# Mutations in a minibinder against a MarR family regulator

The target was a MarR family transcriptional regulator from Burkholderiaceae.

Target sequence: MRGVGQLYDQALAPAGINAAQYNLLKTVEKLGAPTQSELAADIVMNLSALGHTLKPLIRDGWVLLDKDPADGRRRLITLSPNGRAKLKEAQRLWKPTQRRFERVLGANPTKELLALLDHLASQDFNEAFADRS

Starting binder sequence: MPSPYERDMERLVRLIERFQRKLGIDVDELEELLQRILAGLDGPLADRARIVRIAADRLRRRAAR

This is the structural model for those sequences.
């Protein structure tokens, strides 16, 4: 079998985007009108890589990059109406592949995974305090 | 005596190792799958992604050849 990423990219092919572009569009929708720094931090990407990933999305008219009217040094990233439509199309294509993997893993083990991840993230803070008795 | 963090991390490593065996994929493909599943869900992606990376790194070291 080719890689897992290739399966997701194949699922997205009818929408004409890859998984990285999908994740970026989805994150912009989630954040609303983020700055480039806010978007980069949320998706764990450096600003140079983010710029390269944004460029074709802006060129294709899916993502808009505008100056913040209240602060001209800030650039805000938003989805255009065509970008929202593209995201919707990609979400429909993504879901069946995602659901197949979730079914193979099992609903309960998947829930356990998320609980452990969130628990471990909070434990970093608690572990620092537990050392001080 | 292991901390609560070390106990929960070991549980996570064992859980993702079970996923790896069930899917028949290597650790690099497992990590990629988990990151893509997380990206498709609501929640704190950056925190979750960081913990998955740590668990995958531990699994790689345990799978020494």
């Amino acid at each position: 079998m080719r890689g897992v990423g290739q399966l997701y990219d194949q699922a997205l092919a009818p929408a004409g985007i890859n998984a990285a572009q999908y994740n970026l569009l989805k994150t912009v929708e989630k954040l609303g009108a983020p700055t480039q720094s806010e978007l980069a931090a949320d998706i764990v990407m450096n600003l140079s890589a983010l710029g390269h990933t944004l460029k074709p999305l802006i060129r294709d008219g899916w993502v808009l990059l505008d100056k913040d009217p209240a602060d001209g040094r800030r650039r805000l990233i938003t989805l255009s109406p065509n970008g929202r439509a593209k995201l919707k199309e990609a979400q429909r294509l993504w879901k069946p592949t995602q659901r197949r993997f979730e079914r193979v893993l099992g609903a309960n083990p998947t829930k356990e995974l998320l609980a452990l991840l969130d628990h471990l993230a909070s434990q970093d803070f608690n572990e620092a305090f537990a050392d001080r008795s | 005596m292991p901390s609560p963090y070390e106990r929960d991390m070991e549980r996570l490593v064992r859980l993702i190792e079970r996923f790896q065996r069930k899917l028949g994929i290597d650790v690099d493909e497992l990590e990629e799958l988990l990151q893509r599943i997380l990206a498709g869900l609501d929640g704190p992606l950056a925190d979750r992604a960081r913990i998955v990376r740590i668990a995958a790194d531990r699994l790689r070291r345990r799978a020494a050849r």

All structures and outcomes here came from computing and comparing predicted complexes, not from measurement.

## Step 1: Leu15Met/Leu34Trp/Gly40Trp

The predicted outcome of Leu15Met/Leu34Trp/Gly40Trp for engagement of the target was a loss. On binder helix 2, Trp34 lay against target Phe101 and Leu113, and Trp40 reached target Tyr8, Leu12, Ala19 and Trp94, where glycine had made little contact. However, Met15 on helix 1 gave up target Pro109, and binder Leu38 left target Leu117. The bulky rings may have disturbed the existing fit, though no single mutation could be blamed. The starting sequence remained the working design.

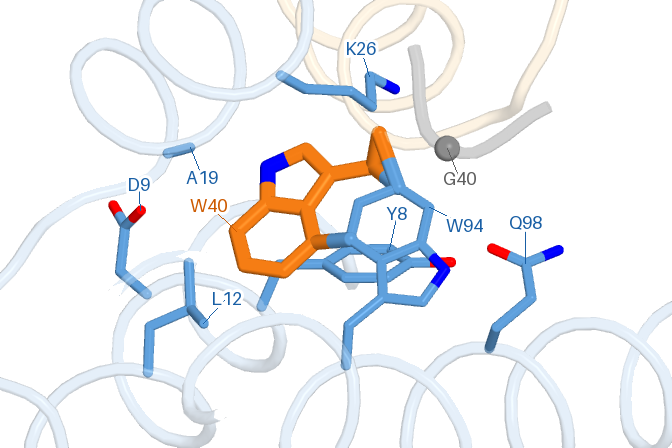
Gly40Trp, with the old residue in gray, the new one in orange and target residues, including Tyr8, Leu12, Ala19 and Trp94, in blue. The close-ups each come from a single predicted structure, whose polar contacts are dashed; the description keeps to bonds found in a majority of the models.

## Step 2: Asp8Thr

The verdict on Asp8Thr was essentially unchanged predicted binding. On helix 1, aspartate had rested against target Leu116 and Leu120. Threonine kept Leu120 and exchanged Leu116 for target His119, apparently an even trade. The mutation was not adopted at this step.

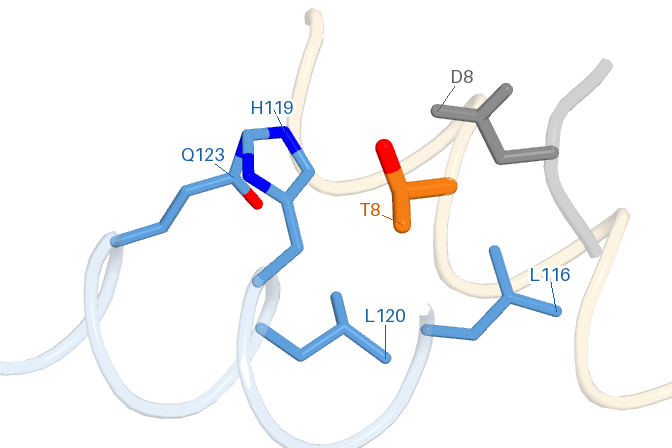
Asp8Thr beside target Leu116, His119, Leu120 and Gln123.

## Step 3: Asp8Asn

The Asp8Asn variant's modelled grip on the target was about as tight as before. The neutral amide retained target Leu116 and Leu120 and added a hydrogen bond to target His119. Together with the threonine result, this suggested that neither the negative charge nor that hydrogen bond mattered much here. The working design kept Asp8.

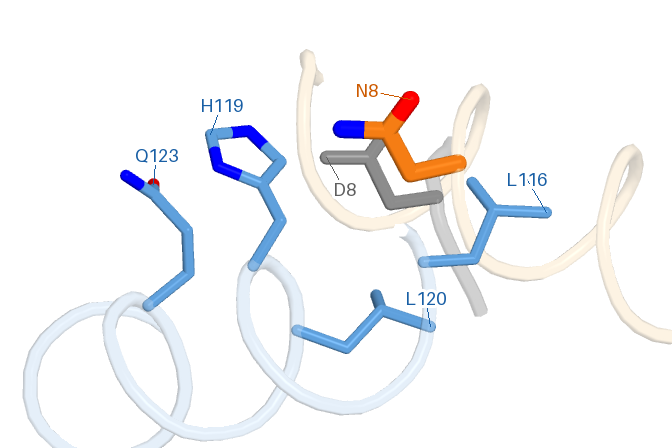
Asp8Asn beside target Leu116, His119, Leu120 and Gln123.

## Step 4: Ala39Ile

Following Ala39Ile, the target was predicted to be bound far better than by the working design. Alanine on helix 2 had only grazed target Asn23 and Lys26, whereas isoleucine settled against target Tyr22, Asn23 and Trp94. Nearby, binder Arg36 shifted from target Gly5 to Ala19. The larger, branched hydrocarbon probably filled space beside the aromatic rings that a methyl group could not reach. Ile39 was carried forward.

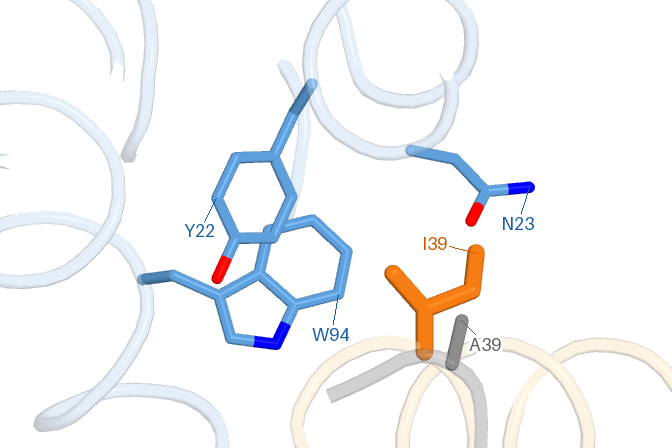
Ala39Ile with target Tyr22, Asn23 and Trp94.

## Step 5: Glu32Ala/Ile39Ala/Leu45Ala

After Glu32Ala/Ile39Ala/Leu45Ala, the binder was expected to bind far more loosely. On helix 2, Ala32 lost glutamate's hydrogen bond to the backbone of target Gly5, and Ala39 no longer reached target Tyr22 or Trp94. Position 45 on helix 3 was marginal with either residue. Undoing the previous gain was probably enough to explain the drop, although the other mutations may have contributed. None was kept.

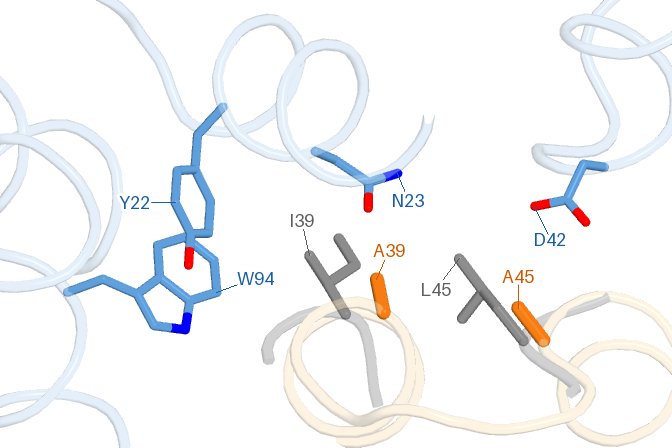
Ile39Ala/Leu45Ala with target Tyr22, Asn23, Asp42 and Trp94.

## Step 6: Leu15Asn/Leu33Tyr/Gly40His

For computed engagement of the target, Leu15Asn/Leu33Tyr/Gly40His was a large loss. Polar Asn15 gave up leucine's packing against target Glu112 and Leu113. On helix 2, Tyr33 kept target Val4 and Phe101 and added Leu105, while His40 met target Tyr22 and Trp94. Meanwhile, binder Arg36 left target Ala19 and Trp94, and the backbone of binder Ile37 lost its hydrogen bond to target Gln98. Poorer hydrophobic cover and crowding at position 40 were both plausible causes. The set was discarded.

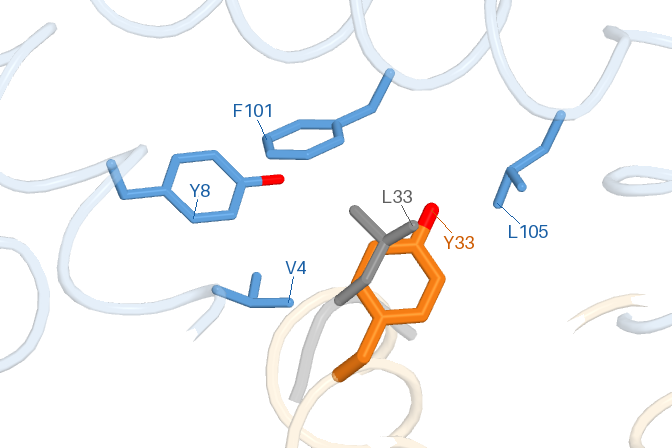
Leu33Tyr with target Val4, Tyr8, Phe101 and Leu105.

## Step 7: Asp8Thr/Glu32Leu/Ile37Met

The verdict on Asp8Thr/Glu32Leu/Ile37Met was improved predicted binding. Met37 on helix 2 preserved the backbone hydrogen bond to target Gln98, and its longer, flexible side chain reached target Tyr8 and Leu105. Leu32 rested on target Gly5 without glutamate's hydrogen bond, and Thr8 traded a hydrogen bond to target Gln123 for contact with His119. Since Asp8Thr alone had been neutral earlier, the helix 2 mutations were the likelier source of the gain. All three entered the working design.

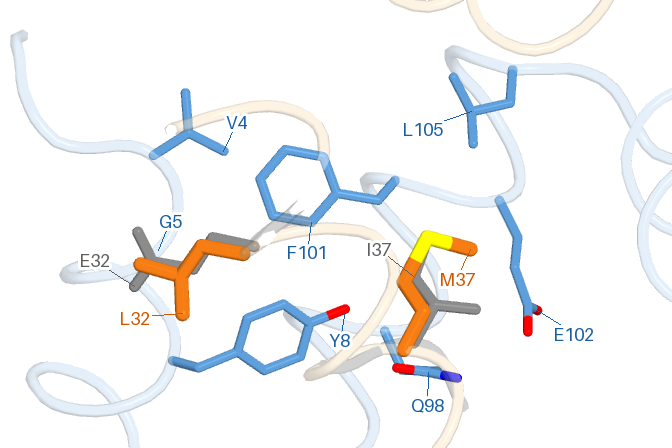
Glu32Leu/Ile37Met with target Gly5, Tyr8, Gln98 and Leu105.

## Step 8: Glu29Lys/Ile39Met/Asp42Ile

The Glu29Lys/Ile39Met/Asp42Ile variant's modelled grip was looser than before. Lys29 on helix 2 lost glutamate's hydrogen bond to the backbone of target Gly3. Met39 kept target Asn23 and Trp94 and gained a backbone hydrogen bond to Lys26, but exchanged Tyr22 for Ala19. Ile42, in a binder loop, made no lasting contact. Methionine may have fitted the aromatic patch less well than isoleucine, but its effect could not be separated from the others. The working design was unchanged.

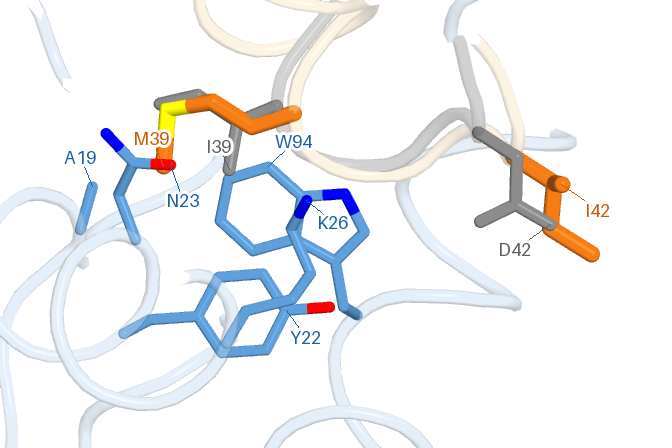
Ile39Met/Asp42Ile with target Ala19, Tyr22, Asn23, Lys26 and Trp94.

## Step 9: Ala49Gln/Ile51Val

Following Ala49Gln/Ile51Val, the target was predicted to be bound about as well as by the working design. On helix 3, position 49 had no stable target contact with either side chain. Val51 still touched target Leu117, Leu120 and Ala121, so isoleucine's extra carbon seemed dispensable. Neither mutation was retained.

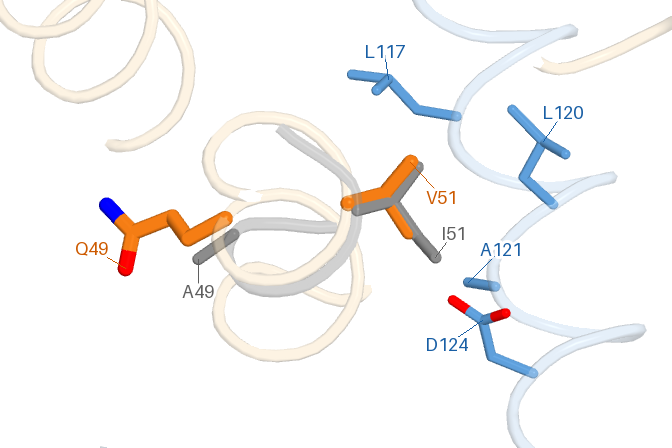
Ala49Gln/Ile51Val with target Leu117, Leu120, Ala121 and Asp124.

## Step 10: Pro4Glu/Met37Phe

After Pro4Glu/Met37Phe, the binder was expected to bind more tightly. Near the start of helix 1, proline had scarcely reached the target, whereas Glu4 hydrogen-bonded to target His119 and Gln123. Phe37 left target Tyr8 but spread across Gln98, Phe101, Glu102, Leu105 and Thr110, with its backbone hydrogen bond intact. The broad ring probably suited this partly hydrophobic surface, although the new polar contacts could also account for the gain. Both mutations were carried forward.

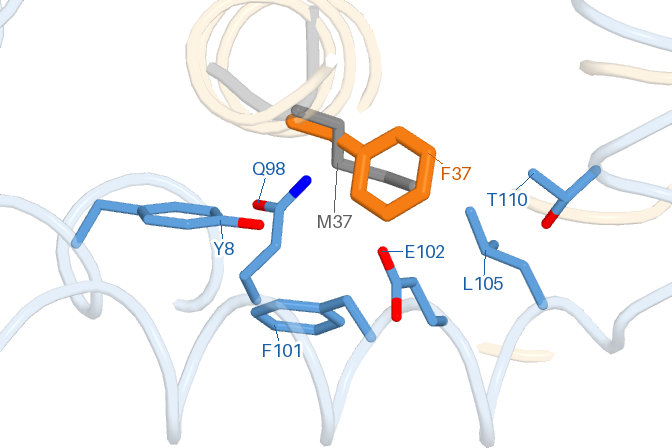
Met37Phe with target Tyr8, Gln98, Phe101, Glu102, Leu105 and Thr110.

## Step 11: Gly40Ser/Pro44Arg

The predicted outcome of Gly40Ser/Pro44Arg was a large loss of engagement. Ser40 hydrogen-bonded to target Trp94, and Arg44 in the binder loop formed a salt bridge with target Asp118. Elsewhere, binder Leu23, Phe37 and Leu38 parted from target Val104, Leu105 and Leu117, respectively. Glycine and proline both have unusual backbone preferences, so replacing them may have reshaped the end of helix 2 and its loop at the expense of hydrophobic packing. The pair was dropped.

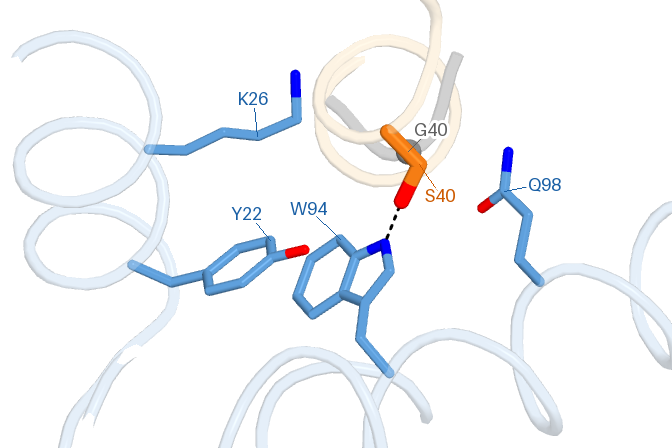
Gly40Ser with target Tyr22, Lys26, Trp94 and Gln98.

## Step 12: Ile51Met

The verdict on Ile51Met was little change in computed binding. Methionine held target Leu120 and Ala121 but let go of Leu117. As with valine, the position appeared tolerant of another hydrophobic shape, perhaps because other binder residues also covered target Leu117. Ile51 stayed.

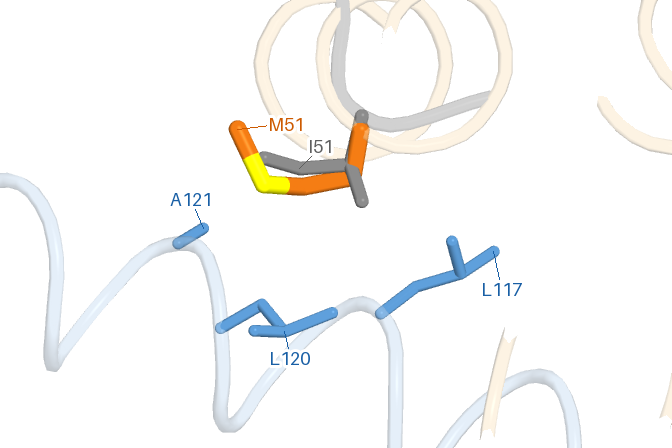
Ile51Met with target Leu117, Leu120 and Ala121.

## Step 13: Arg11Glu

The Arg11Glu variant's predicted grip was neither appreciably tighter nor looser. The mutation on helix 1 replaced a salt bridge to target Glu112 with neighbouring negative charges, while contact with target Leu116 persisted. The contacts did not explain the lack of a penalty. Arg11 was retained.

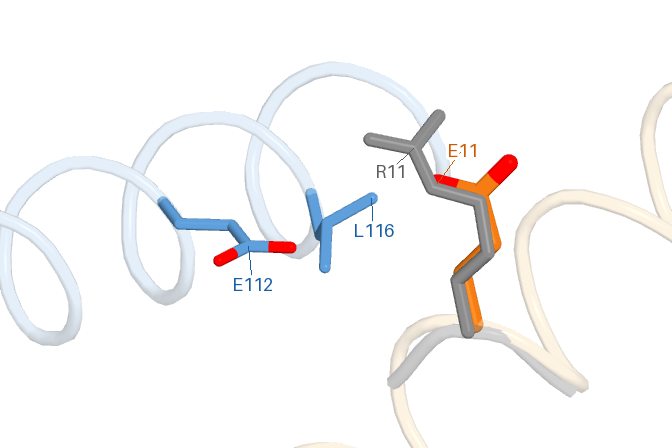
Arg11Glu with target Glu112 and Leu116.

## Step 14: Ile39Ala

Following Ile39Ala, the target was predicted to be bound far worse than by the working design. Alanine kept target Asn23 but lost Tyr22, Trp94 and the backbone hydrogen bond to Lys26. Binder Leu23, Arg36 and Phe37 also shed contacts, suggesting that isoleucine helped seat the wider interface. This lone reversal mirrored step 4, and Ile39 stayed.

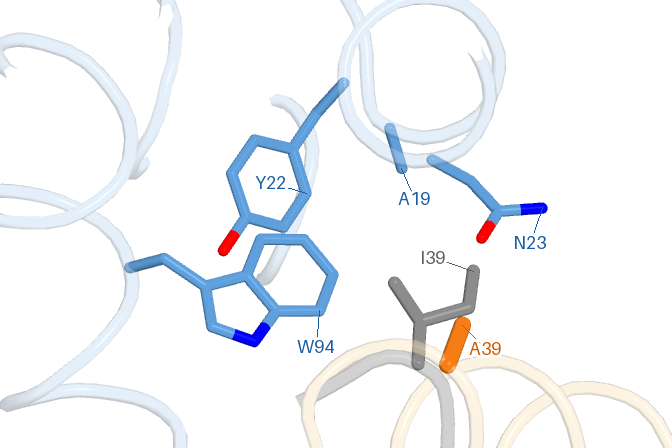
Ile39Ala with target Ala19, Tyr22, Asn23 and Trp94.

## Step 15: Leu33Lys/Arg36Trp/Phe37Thr

After Leu33Lys/Arg36Trp/Phe37Thr, the binder was expected to hold the target far more loosely. Lys33 put a charge beside target Phe101 and lost Val4. Trp36 kept target Trp94 but forfeited arginine's salt bridge to Asp9 and its contacts with Tyr8 and Ala19. Thr37 hydrogen-bonded to target Gln98 without replacing the ring's broad packing. Any of these losses along helix 2 could have mattered, and the set was rejected.

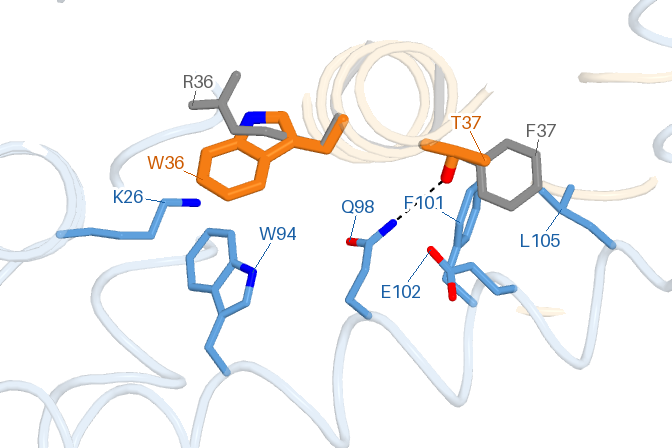
Arg36Trp/Phe37Thr, with the old binder laid onto the new pose, near target Trp94, Gln98, Phe101 and Leu105.

## Step 16: Glu4Arg/Ile39Ala

For modelled engagement of the target, Glu4Arg/Ile39Ala was a large loss. Arg4 lacked glutamate's hydrogen bonds to target His119 and Gln123, Ala39 again fell short of target Tyr22 and Trp94, and binder Arg36 lost its salt bridge to target Asp9. Because Ile39Ala alone had been very costly, the effect of Glu4Arg remained uncertain. Neither was kept.

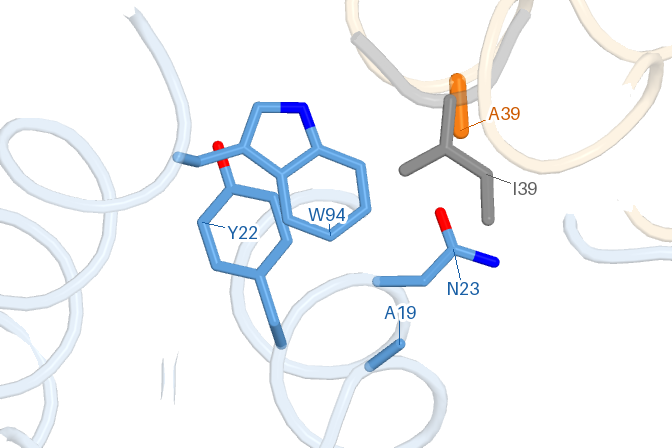
Ile39Ala beside target Ala19, Tyr22, Asn23 and Trp94.

## Pro4Glu/Asp8Thr/Glu32Leu/Ile37Phe/Ala39Ile

The best design overall was the working design from step 10. It was predicted to bind far better than the start, with a confidently modelled interface.

Final binder sequence: MPSEYERTMERLVRLIERFQRKLGIDVDELELLLQRFLIGLDGPLADRARIVRIAADRLRRRAAR

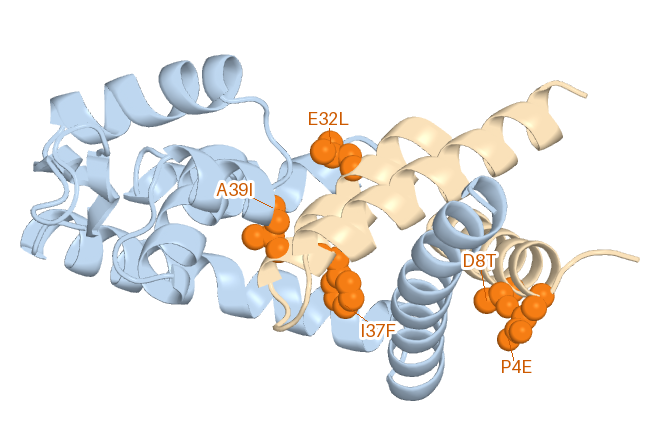
The whole final complex, with the target in pale blue, the binder in pale orange and side chains that differ from the start as orange spheres.

## What the predictions favored

The predictions most clearly favored isoleucine at binder position 39, against target Tyr22, Asn23 and Trp94. They also favored designs with a far-reaching hydrophobic side chain at 37, best of all phenylalanine against target Phe101 and Leu105, although it arrived together with hydrogen-bonding Glu4. Beside these, the best design kept hydrophobic Leu33 and an Arg36 paired with target Asp9.

Binder Leu12, Leu15, Phe19, Leu38 and Ile51 covered the target's leucine-rich helix around Leu113, Leu117 and Leu120, suggesting that this face should stay hydrophobic. There was latitude at binder positions 8 (aspartate, threonine or asparagine), 11 (either charge) and 51 (isoleucine, valine or methionine).

The clearest thing to avoid was alanine at 39. Designs that replaced Gly40, or put asparagine at 15, lysine at 33 or threonine at 37, also fared worse, though always with other mutations present. Added hydrogen bonds or salt bridges did not by themselves assure better predicted binding, particularly where hydrophobic packing was lost.